The binder, an antibody Fv, covers a mostly charged, loop-rich surface of a DUF3297 family protein from Limnohabitans. Acidic and basic side chains surround a few exposed nonpolar ones, and a short helix and some strand residues complete the site. Every structure and every call on binding here is computed, and none is measured.

The target sequence, possibly one domain of the protein: MTDTTRPELPDHLSIDPRSPHFVAAIFEHDIGIRFNGKERADVEEYCISEGWIKVPAGKTVDRKGNPLMLKLKGKVEAFYK

The starting Fv: VH: EVQLQQSGAELVKPGASVKLSCTASGFDFEVRWMHWVKQRPEKGLEWIGRILAAVGLTKYDPKFQDKATITADTSSNTAYLQLSSLTSEDTAVYYCAGQISLYKMYWGQGTTLTVSS VL: DIQMTQSPASLSASVGETVTITCRASGNIDENVAWYQQKQGKSPQLLVYNADNLDDGVPSRFSGSGSGTQYSLKINSLQPEDFGSYYCQHLSWNSVTFGGGTKLEIK

Predicted structure:
């Protein structure tokens, strides 16, 4: 019997543990993000109601190795894989 | 520049335990996923598990659940892999990898572990 | 859990030939596939991400393709430096799965 107790995916989610939108329980499962109908593997933060995702801006990184981020506006869907 | 420096080669006897280390520089260790990967001679890459250092959140491949323990020390930017009850099947190169995005990992140089009687 | 089945396990080819390596995922991974090259004694090196995007500095003779559960890495006009091992990978924030690998040897 597969455990079906997965939290409802929130409107706003971030992988950044310092963000108020980080929800550790969600990251015990595989999730996917679809942007304008196509799944993207590079989404680090999303907000469905505001309609945006944050993704790395190419390969450019800062001094600590963190990628520079772009905010892209569009239709966002989140789902468990 | 991101660098992951792994501890040196280990030669250990069956039944012992070992703790391998991986120290990050140029890498925002607290907020990035650190992964460990096993590669036996002439074998492929096997994911062991990962840790998110800021909150101590771990996940393991089921094959390694009772073999491996992953920890991190954010004050030294170091991730650890402890392997217990060593057997010859644990002889391998062990890589750490730091995940900075959903498509890119920076890899350490690997640590060779030899388990021999 | 997603499993990646990579084929062939080994492949012999001559310089100048074109080869194709395939990976099948046990479920739809929506192009969340990377391809790595590993030369003997070295760490894996990224070639392709998101199924068909070449990493910076990777020669254009490499290309990735696929969708759903089936993905391929194609190497046109093999060069001496292309011999080594190749792995497909499904990467998510939650887990990593590798294919079994393909050893590409000079014929």
């Amino acid at each position: 019997m597969t455990d079906t107790t997965r939290p409802e995916l929130p409107d706003h989610l971030s992988i950044d543990p310092r963000s108020p939108h980080f929800v550790a329980a969600i990251f015990e499962h595989d999730i996917g993000i679809r942007f304008n109908g196509k799944e993207r593997a590079d989404v680090e933060e999303y907000c469905i109601s505001e309609g945006w995702i944050k993704v790395p801006a190419g390969k450019t990184v800062d001094r600590k190795g963190n990628p520079l981020m772009l905010k892209l506006k569009g239709k966002v869907e989140a789902f468990y894989k | 520049e991101v660098q992951l420096q792994q501890s040196g080669a280990e030669l250990v006897k069956p039944g012992a335990s070992v703790k391998l280390s991986c120290t990050a520089s140029g890498f925002d260790f607290e907020v990035r996923w650190m992964h460990w990967v096993k590669q036996r001679p002439e074998k492929g890459l096997e994911w062991i598990g990962r840790i998110l250092a800021a909150v101590g959140l771990t996940k393991y491949d089921p094959k390694f659940q009772d073999k491996a323990t992953i920890t991190a020390d954010t004050s030294s930017n170091t991730a650890y892999l402890q392997l217990s009850s060593l057997t010859s099947e644990d002889t391998a190169v062990y890589y750490c990898a730091g995940q900075i995005s959903l498509y890119k990992m920076y890899w350490g140089q690997g640590t060779t572990l030899t388990v021999s009687s | 859990d997603i499993q990646m089945t990579q084929s062939p396990a080994s492949l012999s080819a001559s310089v100048g030939e074109t080869v194709t390596i395939t990976c099948r995922a046990s479920g739809n991974i929506d192009e969340n596939v990377a391809w790595y090259q590993q030369k003997q004694g070295k760490s894996p090196q990224l070639l392709v991400y998101n199924a068909d995007n070449l990493d910076d500095g990777v020669p254009s003779r490499f290309s990735g393709s696929g969708s759903g559960t089936q993905y391929s890495l194609k190497i046109n006009s093999l060069q001496p430096e292309d011999f080594g091992s190749y792995y497909c990978q499904h990467l998510s924030w939650n887990s990593v799965t590798f294919g079994g690998g393909t050893k590409l040897e000079i014929k």

Numbering runs sequentially along each chain, without an antibody scheme. At the start, VH CDR-H1 and CDR-H2 lie over target P17, R18, F22 and F27, while CDR-H3 reaches target A41, D42, V43 and K59. VL CDR-L1 sits by target E39, and CDR-L3 meets target I15, H29, D30 and E44. Each candidate is built on, and compared with, the best design so far, called the parent sequence.

## Candidate 1: VH V31I

VH V31I leaves predicted binding essentially unchanged. This CDR-H1 valine packs against target P17 and R18, and isoleucine, also β-branched but a carbon larger, does the same. Elsewhere, VL W93 picks up target I33. The site seems to accept the extra bulk without rewarding it here, and the parent sequence stays.

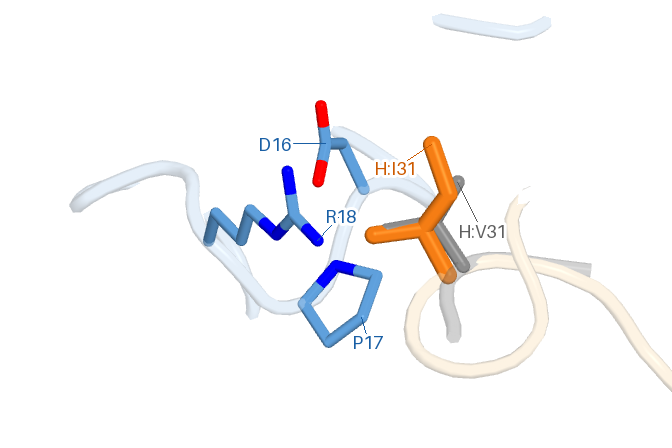
VH V31I beside target D16, P17 and R18, with the old side chain gray, the new one orange and target residues blue. Throughout, dashed lines are the polar contacts of just the one model drawn; the text counts only contacts that most of the models share.

## Candidate 2: VL I29Y and N94F

With VL I29Y and N94F together, the prediction is level with the parent sequence. In CDR-L1, I29 has no steady contact, and tyrosine only grazes target E39. In CDR-L3, N94 hydrogen-bonds to target D30 and the backbone of target H29, and phenylalanine gives up both for packing on target F27. VL D30 gains a salt bridge to target K81, while VH Y103 loses its bond to the target G58 backbone. Gains and losses may simply cancel, and neither edit is kept.

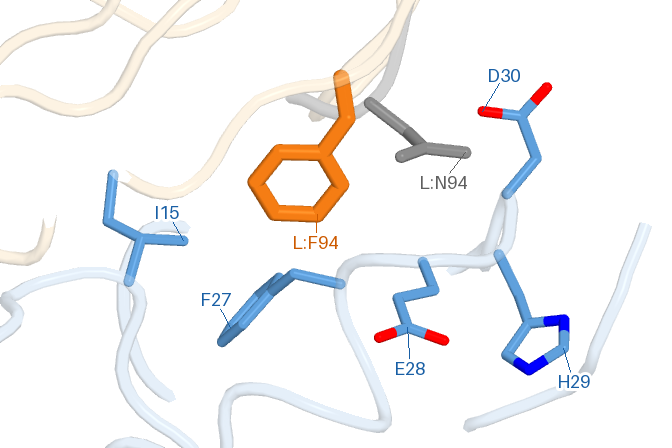
VL N94F with target I15, F27, E28, H29 and D30.

## Candidate 3: VL D30H

VL D30H makes no real difference to predicted binding. The CDR-L1 aspartate packs against target E39, putting like charges close together. Histidine keeps the packing and replaces that pairing with a hydrogen bond. This looks like better chemistry, but the solvent may already screen much of the repulsion. The aspartate stays.

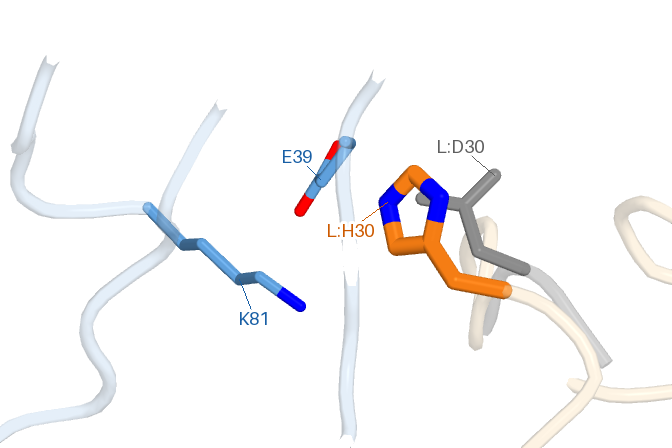
VL D30H near target E39 and K81, with the old binder laid onto the new pose.

## Candidate 4: VL D30E

The VL D30E candidate also ties with the parent sequence. Glutamate lengthens the side chain but retains both the packing and the like-charge approach to target E39, and VL N94 stops packing on target D30. Reach apparently matters little in this pose, and the edit is dropped.

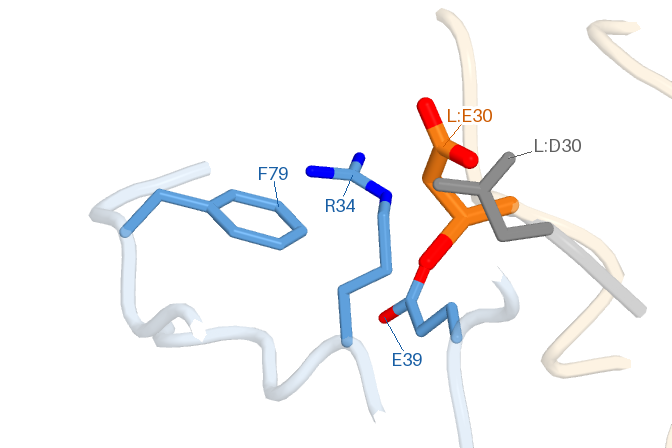
VL D30E with target R34, E39 and F79.

## Candidate 5: VL D30N

Predicted binding holds steady with VL D30N. Asparagine removes the charge while preserving the shape, and it still packs on target E39. Taken with histidine and glutamate, this suggests that the nearby like charge costs the starting design little. The parent sequence is unchanged.

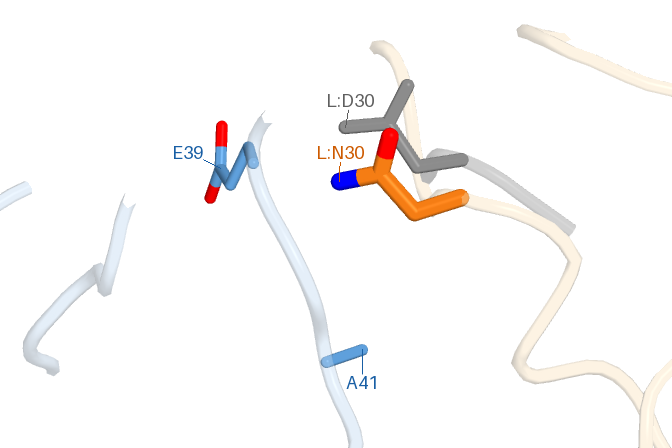
VL D30N beside target E39 and A41, with the old binder laid onto the new pose.

## Candidate 6: VH L102W

VH L102W is predicted to bind far more tightly. The CDR-H3 leucine rests on target A41, D42 and V43, whereas tryptophan keeps target D42 and extends to target P56. A broad indole is a natural partner for a proline ring.

Contacts also shift well away from the edit. VH R50 gains a salt bridge to target D30, VL D30 packs on target K38, and VL N32 exchanges packing on target A41 for a hydrogen bond to the target E39 backbone. The bond from VH Y103 to target G58 goes, as does VL Y49 packing on target K59. The tryptophan probably helps both directly and by reseating the Fv. This becomes the parent sequence.

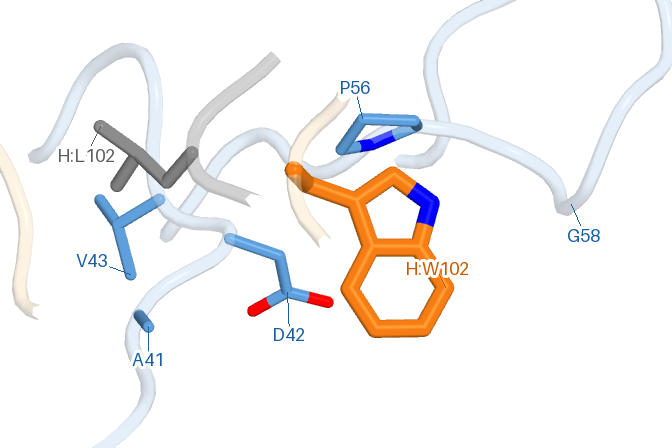
VH L102W with target A41, D42, V43, P56 and G58.

## Candidate 7: VL D30N

On the new parent sequence, VL D30N comes out behind in the prediction. The aspartate now packs on target K38 and E39 and hydrogen-bonds to the E39 backbone. Asparagine still packs on and bonds to target E39, but lets go of target K38. The salt bridges from VL E31 to target K38 and from VH R50 to target D30 disappear too, along with VH L57 packing on target F27.

An edit that was neutral earlier is costly here, perhaps because the aspartate now helps hold CDR-L1 against the lysine. It is not carried forward.

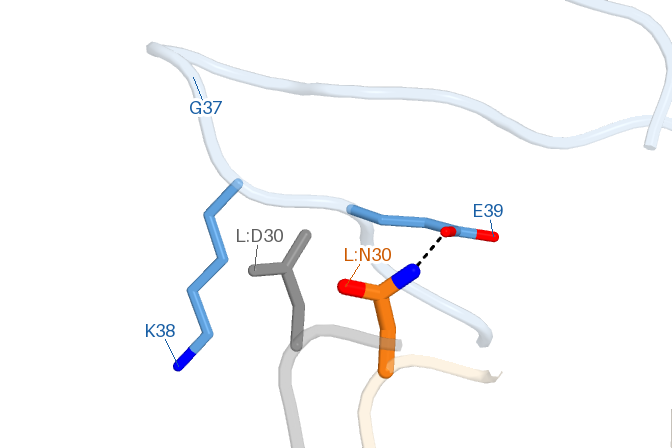
VL D30N next to target G37, K38 and E39.

## Candidate 8: VH L52W

Predicted binding is much weaker with VH L52W. Leucine in CDR-H2 packs on target P17 and F22. Tryptophan retains these and adds target I15 and F27, while VH E30 loses its salt bridge to target R18. The contacts alone hardly explain so large a drop. The indole may be too bulky to sit on this nonpolar patch without straining its neighbours, and leucine stays.

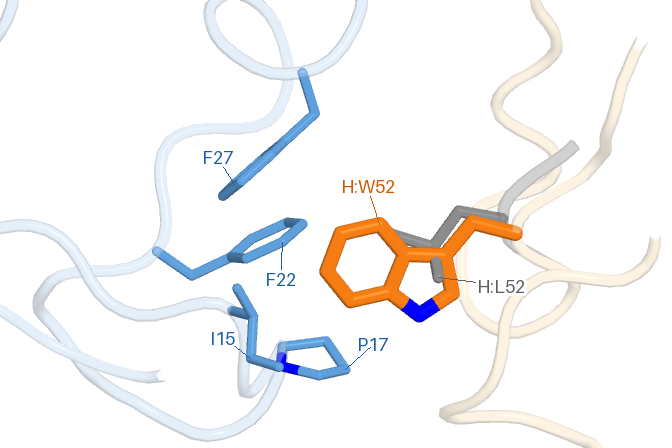
VH L52W among target I15, P17, F22 and F27.

## Candidate 9: VH R50K and VL N32D

The pair VH R50K and VL N32D is far inferior by the score. In the parent sequence, R50 of CDR-H2 bonds to the target F27 backbone and forms a salt bridge with target D30, while N32 of CDR-L1 bonds to the target E39 backbone. The candidate cannot be placed reliably on the target, so its contacts are unknown. Lysine lacks arginine's forked hydrogen-bonding head, and aspartate brings another negative charge toward target E39. Either could be responsible, and both are discarded.

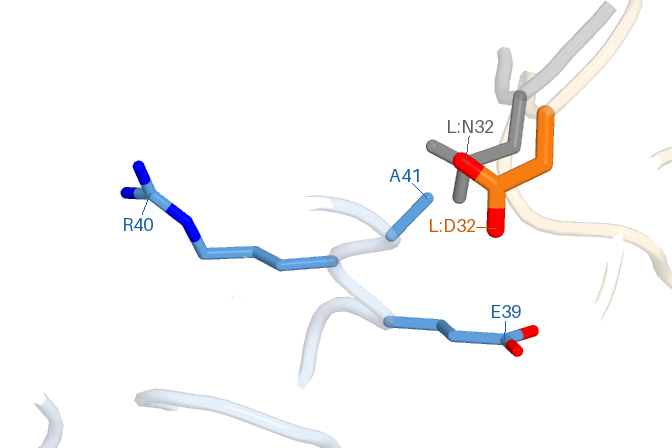
VL N32D with target E39, R40 and A41, the variant laid onto the earlier design's pose.

## Candidate 10: VH Y103I

VH Y103I is predicted to bind much more weakly. The CDR-H3 tyrosine packs on target K59, its flat ring suiting the lysine's aliphatic stem. Isoleucine leaves that residue and only brushes target D42. Next door, VH W102 picks up target I15, A41 and E44, while the Fv loses the VH R50 salt bridge, VL D30 packing on target K38 and the VL N32 backbone bond. The tyrosine seems to help position the loop, and it is retained.

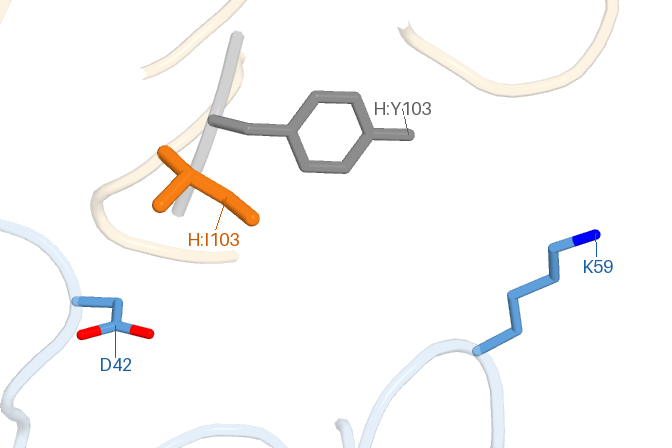
VH Y103I with target D42 and K59.

## Candidate 11: VH V31I and VL L91V

Combining VH V31I with VL L91V makes predicted binding stronger. VH I31 packs on target P17 and R18 just as valine does, and in CDR-L3 both leucine and valine sit at the very edge of contact with target A41. VL H90 loses a hydrogen bond to target K81, so the contacts offer no explanation for the gain. V31I alone was neutral, but on a different background, so neither edit can take the credit. Both enter the parent sequence.

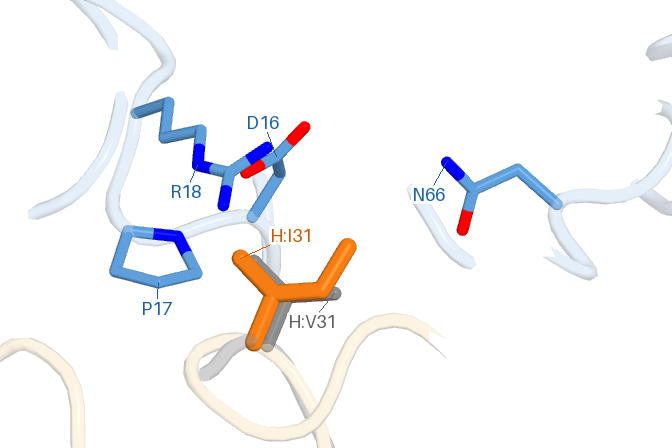
VH V31I against target D16, P17, R18 and N66.

## Candidate 12: VL N32M

VL N32M falls behind the parent sequence in the prediction. Asparagine hydrogen-bonds to the target E39 backbone, whereas methionine lies along target E39, R40 and A41 without that bond. An exposed backbone group probably gains more from a polar partner than from a flexible nonpolar cover. Asparagine stays.

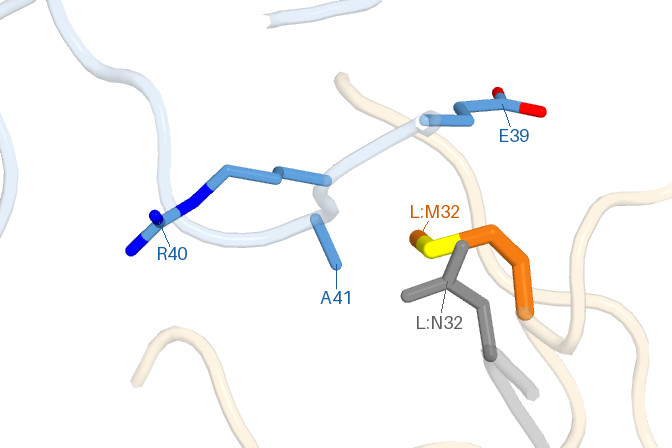
VL N32M alongside target E39, R40 and A41.

## Candidate 13: VH I31Q and W102F

With VH I31Q and W102F, predicted binding is far weaker. Glutamine keeps the packing on target R18 and adds a hydrogen bond to it, but abandons target P17. Phenylalanine packs on target A41 and D42 and, like the original leucine, misses target P56. Each edit thus gives up a proline contact, which plausibly hurts, though their shares cannot be separated. Neither is kept.

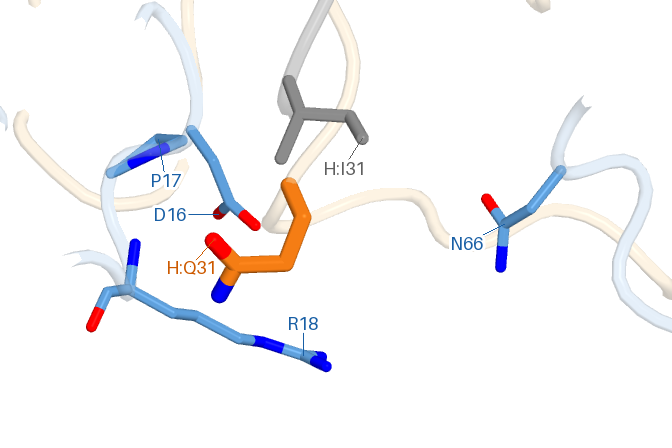
VH I31Q with target D16, P17, R18 and N66.

## Candidate 14: VH R32L and VL H90N

VH R32L with VL H90N comes out far behind in the prediction. The CDR-H1 arginine forms a salt bridge with target E44 and a hydrogen bond with target N66, and leucine makes no lasting contact. In CDR-L3, histidine only skims target K81, and asparagine has no steady partner. The VH R50 salt bridge and the hold of VL D30 on target K38 and the E39 backbone also go. Losing the arginine is the likelier cause, although it is not tested alone. The parent sequence stands.

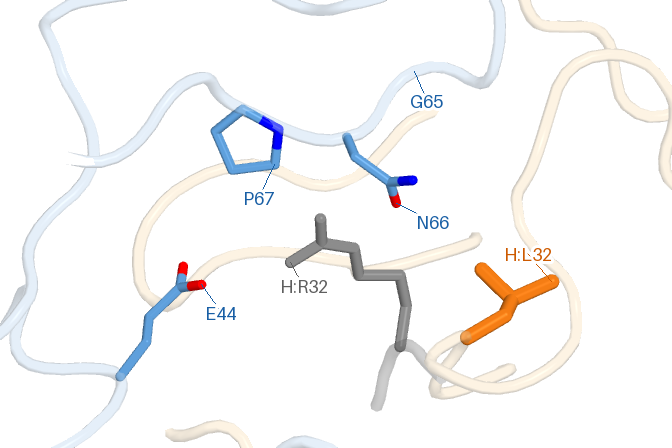
VH R32L with target E44, G65, N66 and P67.

## Candidate 15: VL W93I

VL W93I is predicted to bind more tightly. The CDR-L3 tryptophan spreads across target L13, S14, I15, F27, I31, I33, V43, E44 and Y46 and bonds to the V43 backbone. Isoleucine makes a compact contact with target I33, A41 and V43, and both VL H90 and VL S92 gain hydrogen bonds to target K81. Despite its wider reach, the indole may be crowded here, with the smaller side chain letting the loop settle. The edit is kept.

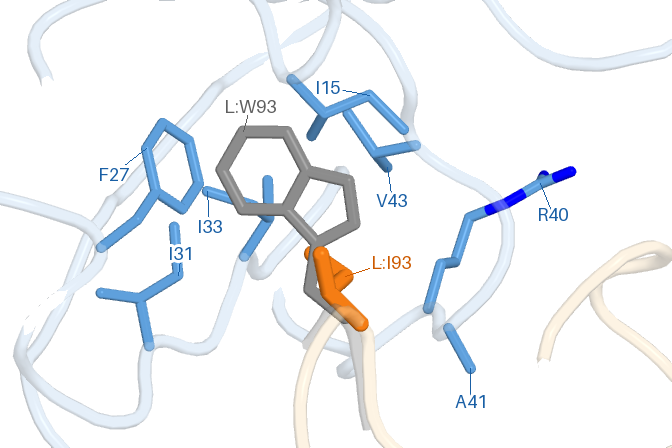
VL W93I with target I15, F27, I31, I33, R40, A41 and V43.

## The resulting design

Candidate 15 is the best overall, carrying VH V31I and L102W with VL L91V and W93I. Its predicted binding is far stronger than that of the start, and its interface is modelled with confidence.

Its sequence: VH: EVQLQQSGAELVKPGASVKLSCTASGFDFEIRWMHWVKQRPEKGLEWIGRILAAVGLTKYDPKFQDKATITADTSSNTAYLQLSSLTSEDTAVYYCAGQISWYKMYWGQGTTLTVSS VL: DIQMTQSPASLSASVGETVTITCRASGNIDENVAWYQQKQGKSPQLLVYNADNLDDGVPSRFSGSGSGTQYSLKINSLQPEDFGSYYCQHVSINSVTFGGGTKLEIK

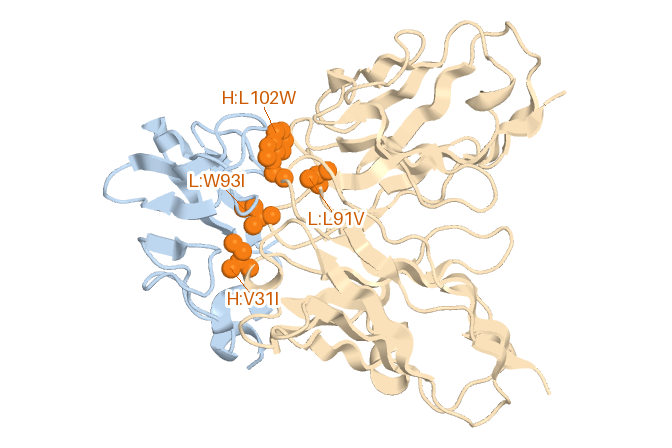
The whole final complex, with the target pale blue, the binder pale orange and side chains that differ from the start as orange spheres.

## What this target wants

The predictions favor nonpolar side chains sized to each site. The clearest gain comes from tryptophan at VH 102, reaching target P56, with tyrosine beside it at VH 103 on target K59. Elsewhere, medium aliphatic residues suit the surface: isoleucine or valine at VH 31 on target P17 and R18, leucine at VH 52 on target P17 and F22, and isoleucine at VL 93 on target I33, A41 and V43.

Around these, the favored designs keep salt bridges from VH R32 to target E44 and from VH R50 to target D30, though both arginines are only edited alongside another position. With VH W102 in place, the predictions also prefer aspartate at VL 30 against target K38 and asparagine at VL 32 on the target E39 backbone.

They disfavor tryptophan at VH 52 or VL 93, isoleucine in place of VH Y103, and trading the VL N32 hydrogen bond for nonpolar packing. Touching more of this target is no guarantee of tighter predicted binding, and an edit that is harmless in one background needs checking again once the pose shifts.